Client: The target is a DNA-binding transcriptional MerR regulator from Actinomycetes.

Target sequence: MPDVEDRLSIGDVAARTGLSVHTLRFYEREGILANPIERTVGGRRYYSSHDVAWLNLCLVLRGSGMPLPTIRRYTELARQGDGTEAERLALLREHEQSVLEQIRSLNQSLDLIRHKVAIYEDYLEGSVPLTD

Starting nanobody sequence: QVQLQESGGGLVQAGGSLRLSCAASGRDFYILQMGWYRQAPGKERELVATIFIFGHANYADSVRGRFTIARDNAKNTVYLQMNSLNPEDTAVYYCNAIAIQSSKTTAYEYWGQGTQVTVSS

Folding the sequences together gives this model.
Amino acid sequence: MPDVEDRLSIGDVAARTGLSVHTLRFYEREGILANPIERTVGGRRYYSSHDVAWLNLCLVLRGSGMPLPTIRRYTELARQGDGTEAERLALLREHEQSVLEQIRSLNQSLDLIRHKVAIYEDYLEGSVPLTD
Amino acid sequence: QVQLQESGGGLVQAGGSLRLSCAASGRDFYILQMGWYRQAPGKERELVATIFIFGHANYADSVRGRFTIARDNAKNTVYLQMNSLNPEDTAVYYCNAIAIQSSKTTAYEYWGQGTQVTVSS
């Protein structure tokens, strides 16, 4: 199998993640994506498969509502490595509670939506008028 | 560790369809992204499609509208539905995954062995 994991262009990363180059540069400025300037071979930016994998994890965290400053802090702790596991766990547990609350809120909304759906289904079948 | 097995390749006439499958197996892993790449003889490997764990998909321009990638997270399986095939689609198709192993704090990239797709005119 060809191994290309060490020499990905920013365009390759964009294609693999579905993110725009603009978004990738934003993540570099925010400290979430490693800054490749220290790897300027011929003036080009290169990324590794590890960068793509880390971005995929961050996209999961972001998509579930983790605030960007929290993702930045989590990234800083992960880069420090050994000895930061408890702090990383604390950030993840706080986010876990946030996600659980979102689920609870969405379930309440779903109950209302199902009620409304049933009303319109009955109306469209000609069984019940919406008013009067 | 994580092993990827492609299936569904073969010979098909132009205008036809094929469905590729790729199953990930192994112990204690969590897949963040899966995808398909292809390599035609004498050409570099190119991205075909990727799909993120939440279902967001990305396609190469050359296959957009003809190919559909889908993922069954419960089975750790990705599918590539290929419609309106033409001879230019002839290639070895490789499954790709980015996954976290339970014993690691970072994710790794994994590749399948490839499956041949041949489109005859």

Consultant: Every structure and binding outcome here comes from computed models of the complex, not from measurement.

Client: Numbering each chain sequentially, the first variant has T105L and A107P in the binder's CDR3. Thr105 grazes target Trp54 and Arg88, and Ala107 rests on target Ala53. What happens?

Consultant: Predicted binding is greatly improved, and this becomes the parent for further edits. Pro107 lies against target Ala53, Trp54 and Leu57, while Leu105 makes only glancing contact. Proline's ring probably covers this hydrophobic patch and stiffens the loop, though neither edit is tested alone.

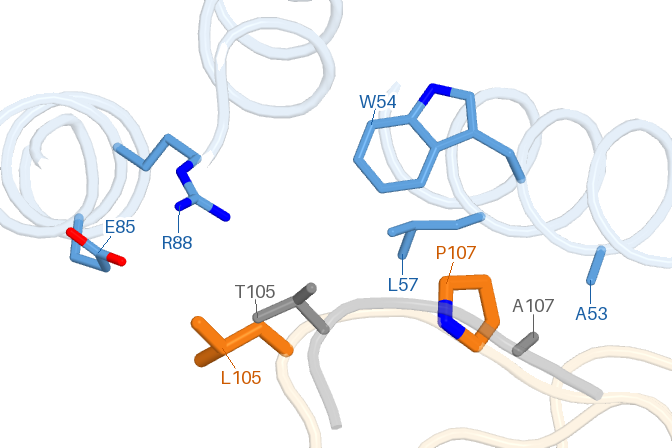
A107P and T105L near target Ala53, Trp54, Leu57, Glu85 and Arg88, with old side chains gray, new ones orange and target residues blue. Only one of the repeated predictions is pictured each time, with dashes for its possible hydrogen bonds; only those that persist from model to model count as bonds in the text.

Client: What about T50Y and F54P in CDR2? Thr50 hydrogen-bonds to the backbone of target Arg16, and Phe54 covers target Val60 and Gly63.

Consultant: The predicted loss is large, so the parent stays. The variant has no reliable placement on the target. Tyrosine may crowd the site, and proline may bend the loop while giving up aromatic contact.

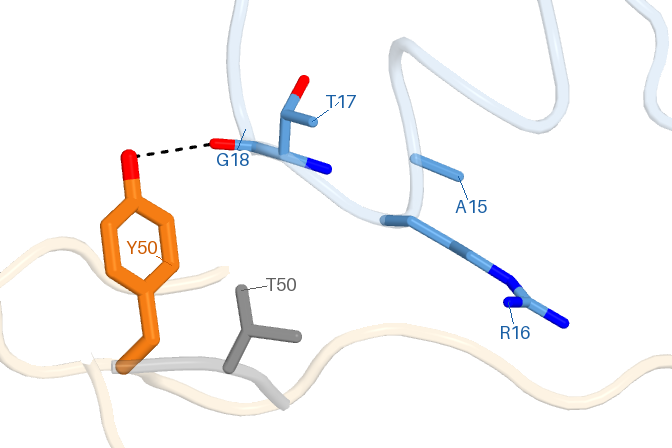
T50Y beside target Ala15, Arg16, Thr17 and Gly18.

Client: And Q33I, T106L and P107K? Gln33 hydrogen-bonds to target Asn56 and the Arg16 backbone, Thr106 meets target His50 and Trp54, and Pro107 covers the hydrophobic patch.

Consultant: These are predicted to be very harmful and are dropped. No dependable complex emerges. Isoleucine cannot make glutamine's hydrogen bonds, and a charged lysine probably suits that patch poorly.

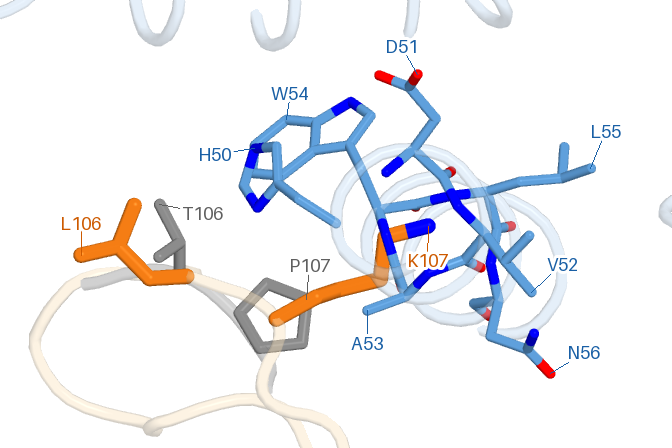
P107K and T106L overlaid on the parent's pose, near target His50, Ala53 and Trp54.

Client: Next come F52Y, F54L, I98M and Y108F. On the target, Phe52 contacts Asn56, Leu59 and Val60, Phe54 covers Val60 and Gly63, Ile98 meets Ala53 and Asn56, and Tyr108 brushes Ala53.

Consultant: Predicted binding is sharply reduced, and the parent stands. Tyr52 gains hydrogen bonds to target Asn56 and the Thr17 backbone, but neither it nor Leu54 holds target Val60, and Met98 leaves target Asn56. The new bonds apparently cannot repay the disturbed packing.

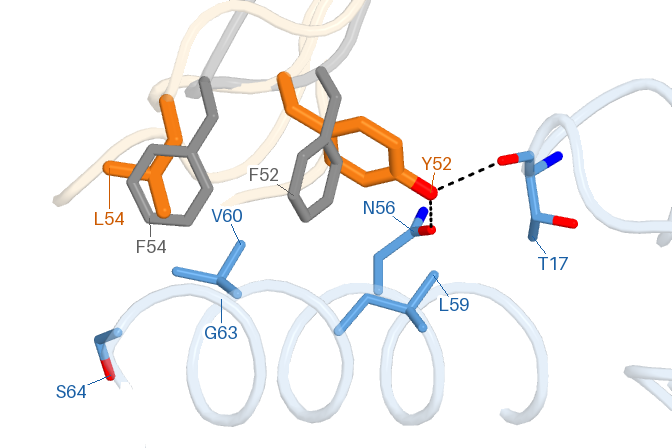
F52Y and F54L near target Thr17, Asn56, Leu59, Val60 and Gly63.

Client: How about Q33Y, F52I and F54L? Gln33 bridges target Arg16 and Asn56, and both phenylalanines lean on target Val60.

Consultant: The predicted effect is strongly negative, so none is kept. Tyr33 retains the backbone bond to target Arg16 but loses the Asn56 bond. Ile52 has no lasting contact, and Leu54 only skims target Gly63. These two smaller side chains probably lack the rings' reach.

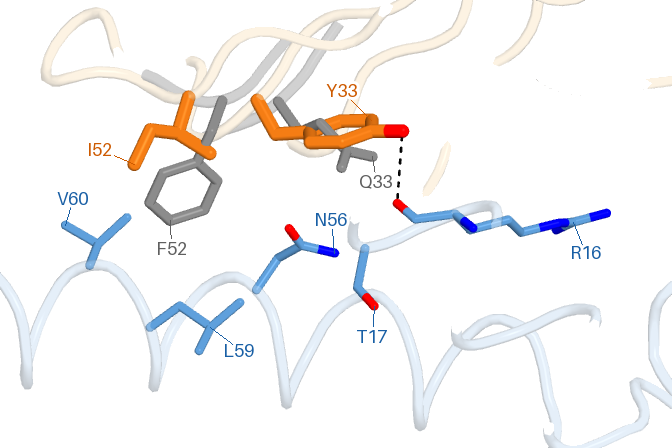
Q33Y and F52I near target Arg16, Asn56, Leu59 and Val60.

Client: What do Y108R and E109R do? Tyr108 lightly touches target Ala53, and Glu109 forms a salt bridge with target Arg16.

Consultant: They bring a large predicted loss and are discarded. The binder's position becomes uncertain. A likely cause is charge reversal, which turns attraction to target Arg16 into repulsion.

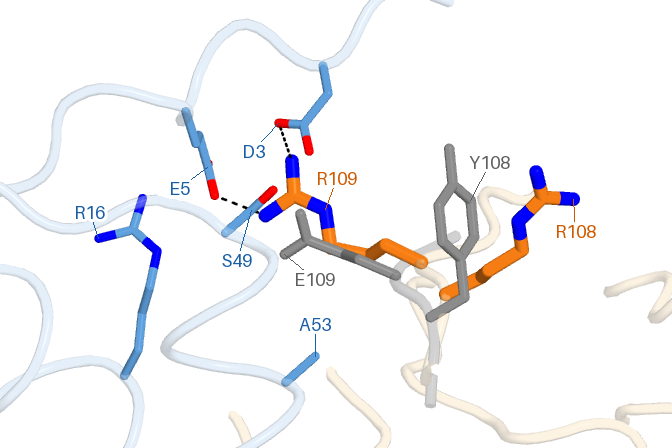
E109R and Y108R near target Glu5, Arg16, Ser49 and Ala53.

Client: And I53V, H56E and A57T in CDR2? Ile53 grazes target Val60, while His56 and Ala57 have no consistent contact.

Consultant: Predicted binding is improved, making this the new parent. Val53 still grazes target Val60, the other two remain out of steady contact, and binder Gln33 loses its bond to target Asn56. The contacts do not explain the gain.

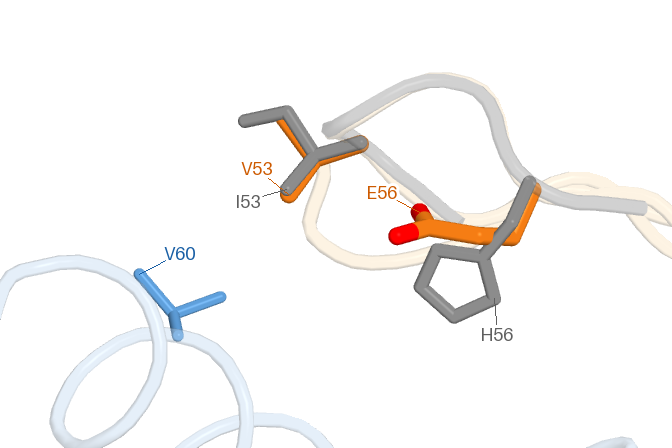
I53V and H56E with target Val60.

Client: What of L32E, L105I and E109I? Leu32 sits against target Asn56 and Leu57, Leu105 brushes target Glu85 and Arg88, and Glu109 pairs with target Arg16.

Consultant: The set is predicted to be very harmful, leaving the parent in place. No convincing binding arrangement appears. Putting a charge beside target Leu57 and removing the acid that faces Arg16 could both contribute.

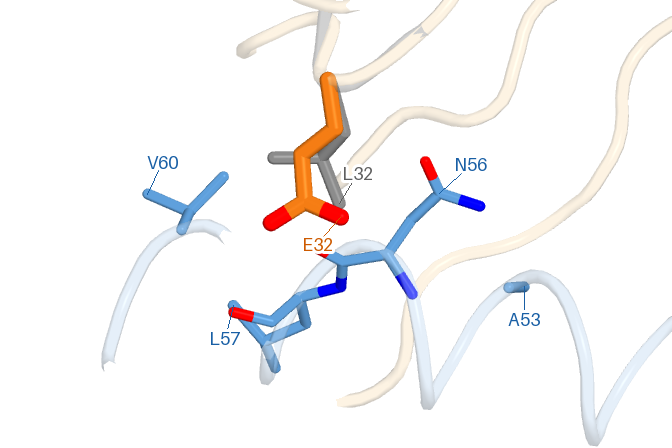
L32E superimposed on the parent's pose, near target Asn56, Leu57 and Val60.

Client: Another variant has L32N, F52L, I98L and P107A. All four old residues line one target helix: Leu32 on its Asn56 and Leu57, Phe52 on its Leu59 and Val60, Ile98 on its Val52, Ala53 and Asn56, and Pro107 around its Trp54.

Consultant: Predicted binding is greatly reduced, and the variant is set aside. Its placement is too uncertain to read contacts. Trimming several hydrophobic side chains at once plausibly loosens the fit along that helix.

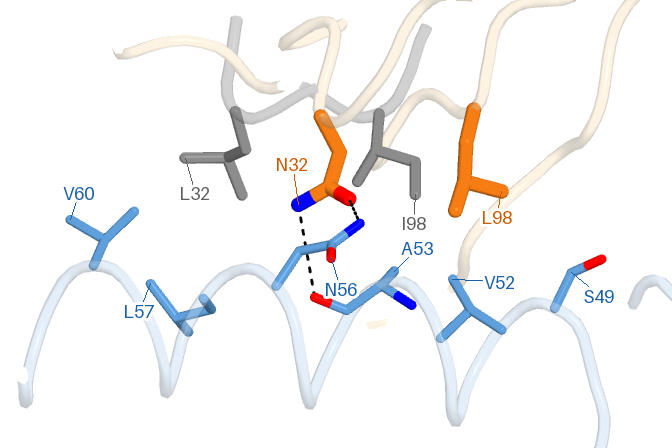
L32N and I98L near target Val52, Ala53, Asn56 and Leu57.

Client: What about L32M, F54R, I98V and L105I? Leu32 and Ile98 both meet target Asn56, Phe54 covers target Val60 and Gly63, and Leu105 skims target Glu85 and Arg88.

Consultant: There is a large predicted loss, with no trustworthy complex, so the parent remains. Arginine over a nonpolar surface is the most drastic change, but the milder edits may share the blame.

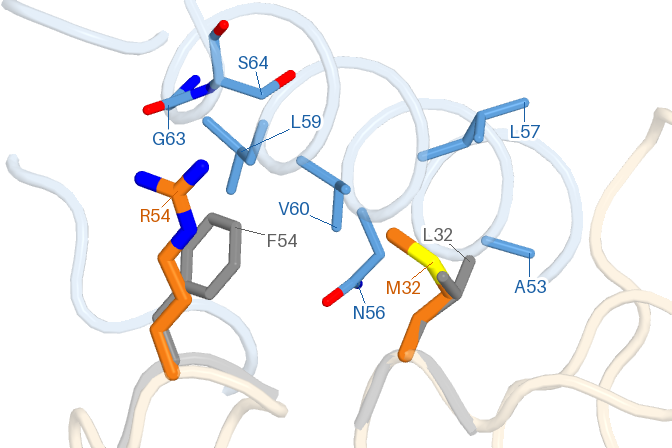
F54R and L32M overlaid on the parent's pose, near target Leu57, Val60 and Gly63.

Client: And F54L, L105P, T106E and E109D? Phe54 lies over target Val60 and Gly63, Leu105 grazes target Glu85 and Arg88, Thr106 meets target Trp54, and Glu109 pairs with target Arg16.

Consultant: The predicted effect is negative, and the edits are dropped. Asp109 keeps the salt bridge and Glu106 hydrogen-bonds to target His50, but Leu54 loses target Val60. That missing contact, also seen with the earlier F54L variants, may outweigh the added bond.

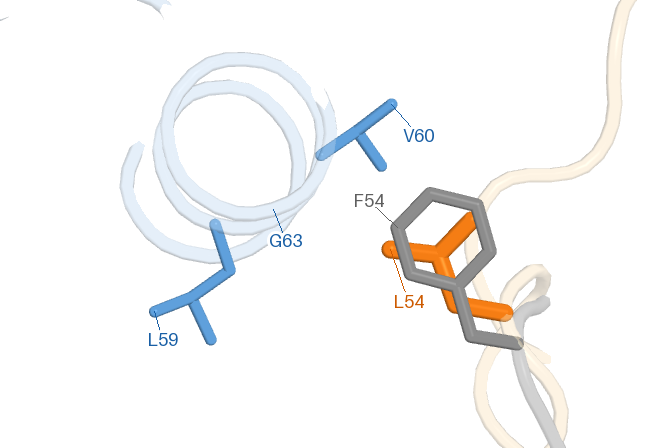
F54L near target Leu59, Val60 and Gly63.

Client: How do F52N, V53I and L105P fare? Phe52 rests on target Leu59 and Val60, Val53 brushes target Val60, and Leu105 skims target Glu85 and Arg88.

Consultant: Predicted binding is essentially unchanged, and the parent is retained. Asn52 and Pro105 make no stable contact, but Ile53 settles against target Val60 and binder Phe54 reaches target Ser64. These neighbors may compensate for the missing ring.

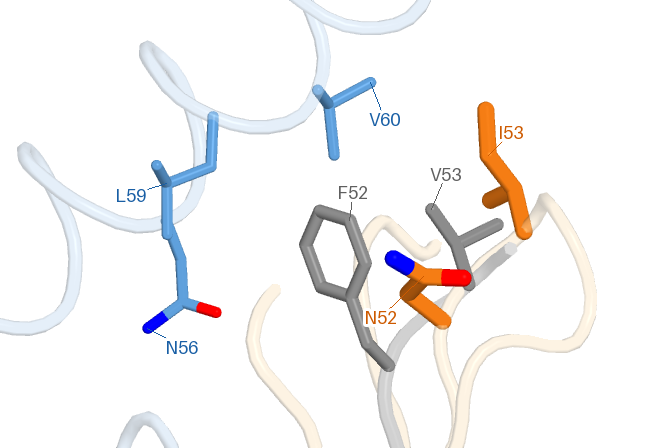
F52N and V53I near target Asn56, Leu59 and Val60.

Client: Next are L32V, N58L, I98V and I100D. Leu32 contacts target Asn56 and Leu57, Asn58 bonds to the backbone of target Ala15, Ile98 meets target Val52, Ala53 and Asn56, and Ile100 grazes target Leu57.

Consultant: Together they are predicted to be very harmful and are not kept. Leu58 loses the backbone bond, Val98 no longer reaches target Val52, and Asp100 puts a charge near target Leu57. Any of these might matter.

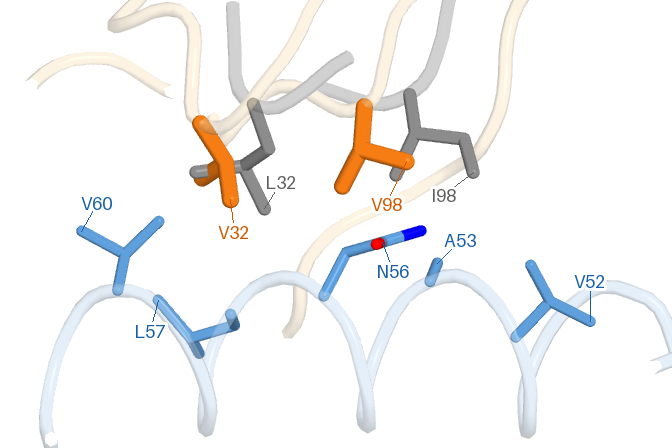
L32V and I98V near target Val52, Ala53, Asn56, Leu57 and Val60.

Client: What about D28G and F54Y? Asp28 has no regular target contact, and Phe54 covers target Val60 and Gly63.

Consultant: The pair is predicted to be harmless but no real advance, so the parent stays. Tyr54 keeps both contacts and adds a hydrogen bond to the backbone of target Val60. Preserving the ring seems to matter more than adding a hydroxyl.

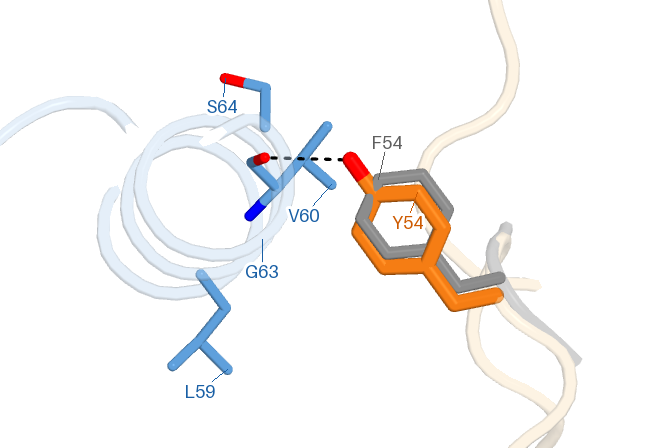
F54Y near target Leu59, Val60, Gly63 and Ser64.

Client: And T50D, F52P and I98V? Thr50 just reaches target Arg16, Phe52 lies on target Leu59 and Val60, and Ile98 contacts target Val52, Ala53 and Asn56.

Consultant: Predicted binding is much reduced, and none carries forward. Asp50 only brushes target Arg16 and Thr17, forming no salt bridge. Pro52 loses contact, and binder Asn58 loses its bond to target Ala15, suggesting that proline distorts CDR2.

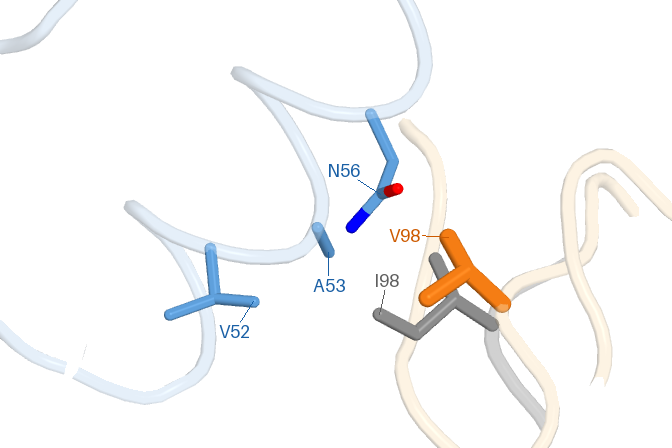
I98V near target Val52, Ala53 and Asn56.

Client: What happens with D28G, F29L, Q33N and T106D? Asp28 and Phe29 lack steady contacts, Gln33 bonds to the target's Arg16 backbone and touches its Asn56, and Thr106 rests on target Trp54.

Consultant: This gives a predicted gain and becomes the parent. Asn33 hydrogen-bonds to target Asn56, while Asp106 bonds to target His50 and stays against Trp54. Binder Leu32 and Val53 close onto target Val60, and binder Tyr108 onto target His50. Short polar side chains may allow a snugger fit, though no single edit can take the credit.

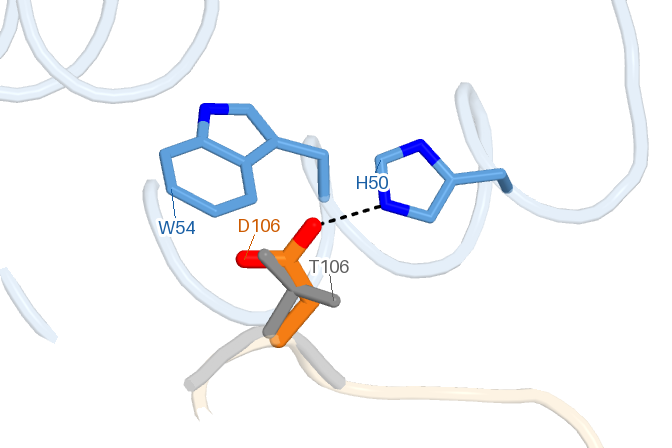
T106D beside target His50 and Trp54.

Client: How about L32F, N33E, F54Y and D106T? Leu32 contacts target Leu57 and Val60, Phe54 covers target Val60 and Gly63, and Asn33 and Asp106 bond to target Asn56 and His50, respectively.

Consultant: The predicted effect is strongly negative, so the parent holds. The binder cannot be placed with confidence. Tyr54 and Thr106 are tolerated in earlier designs, so suspicion falls on the bulk of Phe32 or the charge of Glu33.

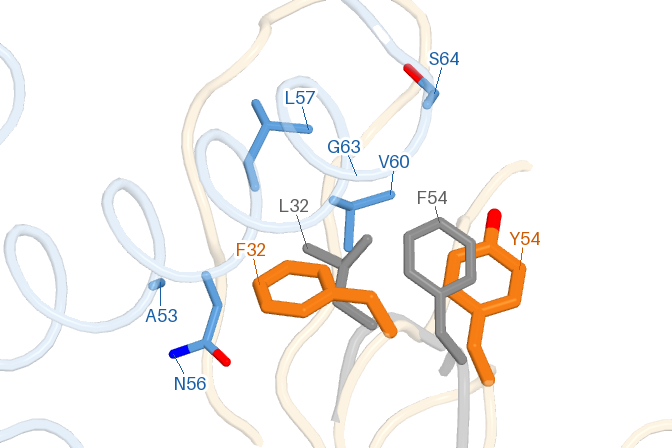
F54Y and L32F laid onto the parent's pose, near target Leu57, Val60 and Gly63.

Client: And L32F with T50H? Leu32 sits on target Leu57 and Val60, and Thr50 grazes target Arg16.

Consultant: The predicted loss is large, and the parent is kept. Phe32 adds contact with target Asn56, and binder His50 bonds to the backbone of target Ala15. However, binder Phe52 leaves target Leu59 and Val60 for Thr17. The larger side chains may push CDR2 off its hydrophobic patch.

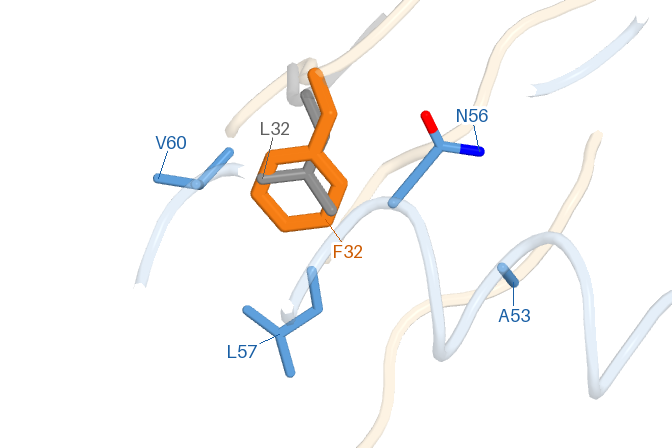
L32F near target Ala53, Asn56, Leu57 and Val60.

Client: Which design is best overall?

Consultant: The current parent, carrying D28G, F29L, Q33N, I53V, H56E, A57T, T105L, T106D and A107P. Its predicted binding is greatly improved over the start, and its interface is modelled with confidence.

Final sequence: QVQLQESGGGLVQAGGSLRLSCAASGRGLYILNMGWYRQAPGKERELVATIFVFGETNYADSVRGRFTIARDNAKNTVYLQMNSLNPEDTAVYYCNAIAIQSSKLDPYEYWGQGTQVTVSS

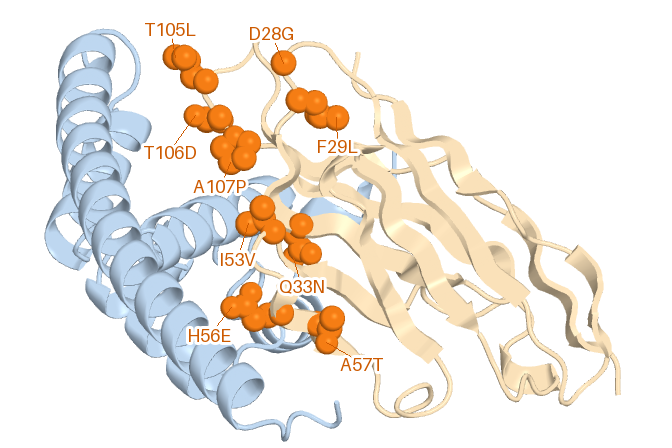
The final complex, with the target pale blue, the binder pale orange and side chains that differ from the start as orange spheres.

Client: So what does this target want from a binder?

Consultant: The predictions favor close hydrophobic cover along the target helix from Ala53 to Gly63. On the binder, that means proline at 107, isoleucine at 98, leucine at 32 and an aromatic ring at 54. Binder Phe52 adds cover on target Leu59 and Val60, though its neighbors may be able to stand in.

Around that core, they favor an acid at binder 109 facing target Arg16, and short hydrogen-bonding side chains: Asn33 for target Asn56, Asn58 for the backbone of target Ala15, and Asp106 for target His50.

They disfavor charges on the hydrophobic patch, positive charge facing target Arg16, bulky rings at binder 32 and 50, proline at binder 52 or 54, and leucine at binder 54. Because every variant combines edits, each of these preferences is an inference.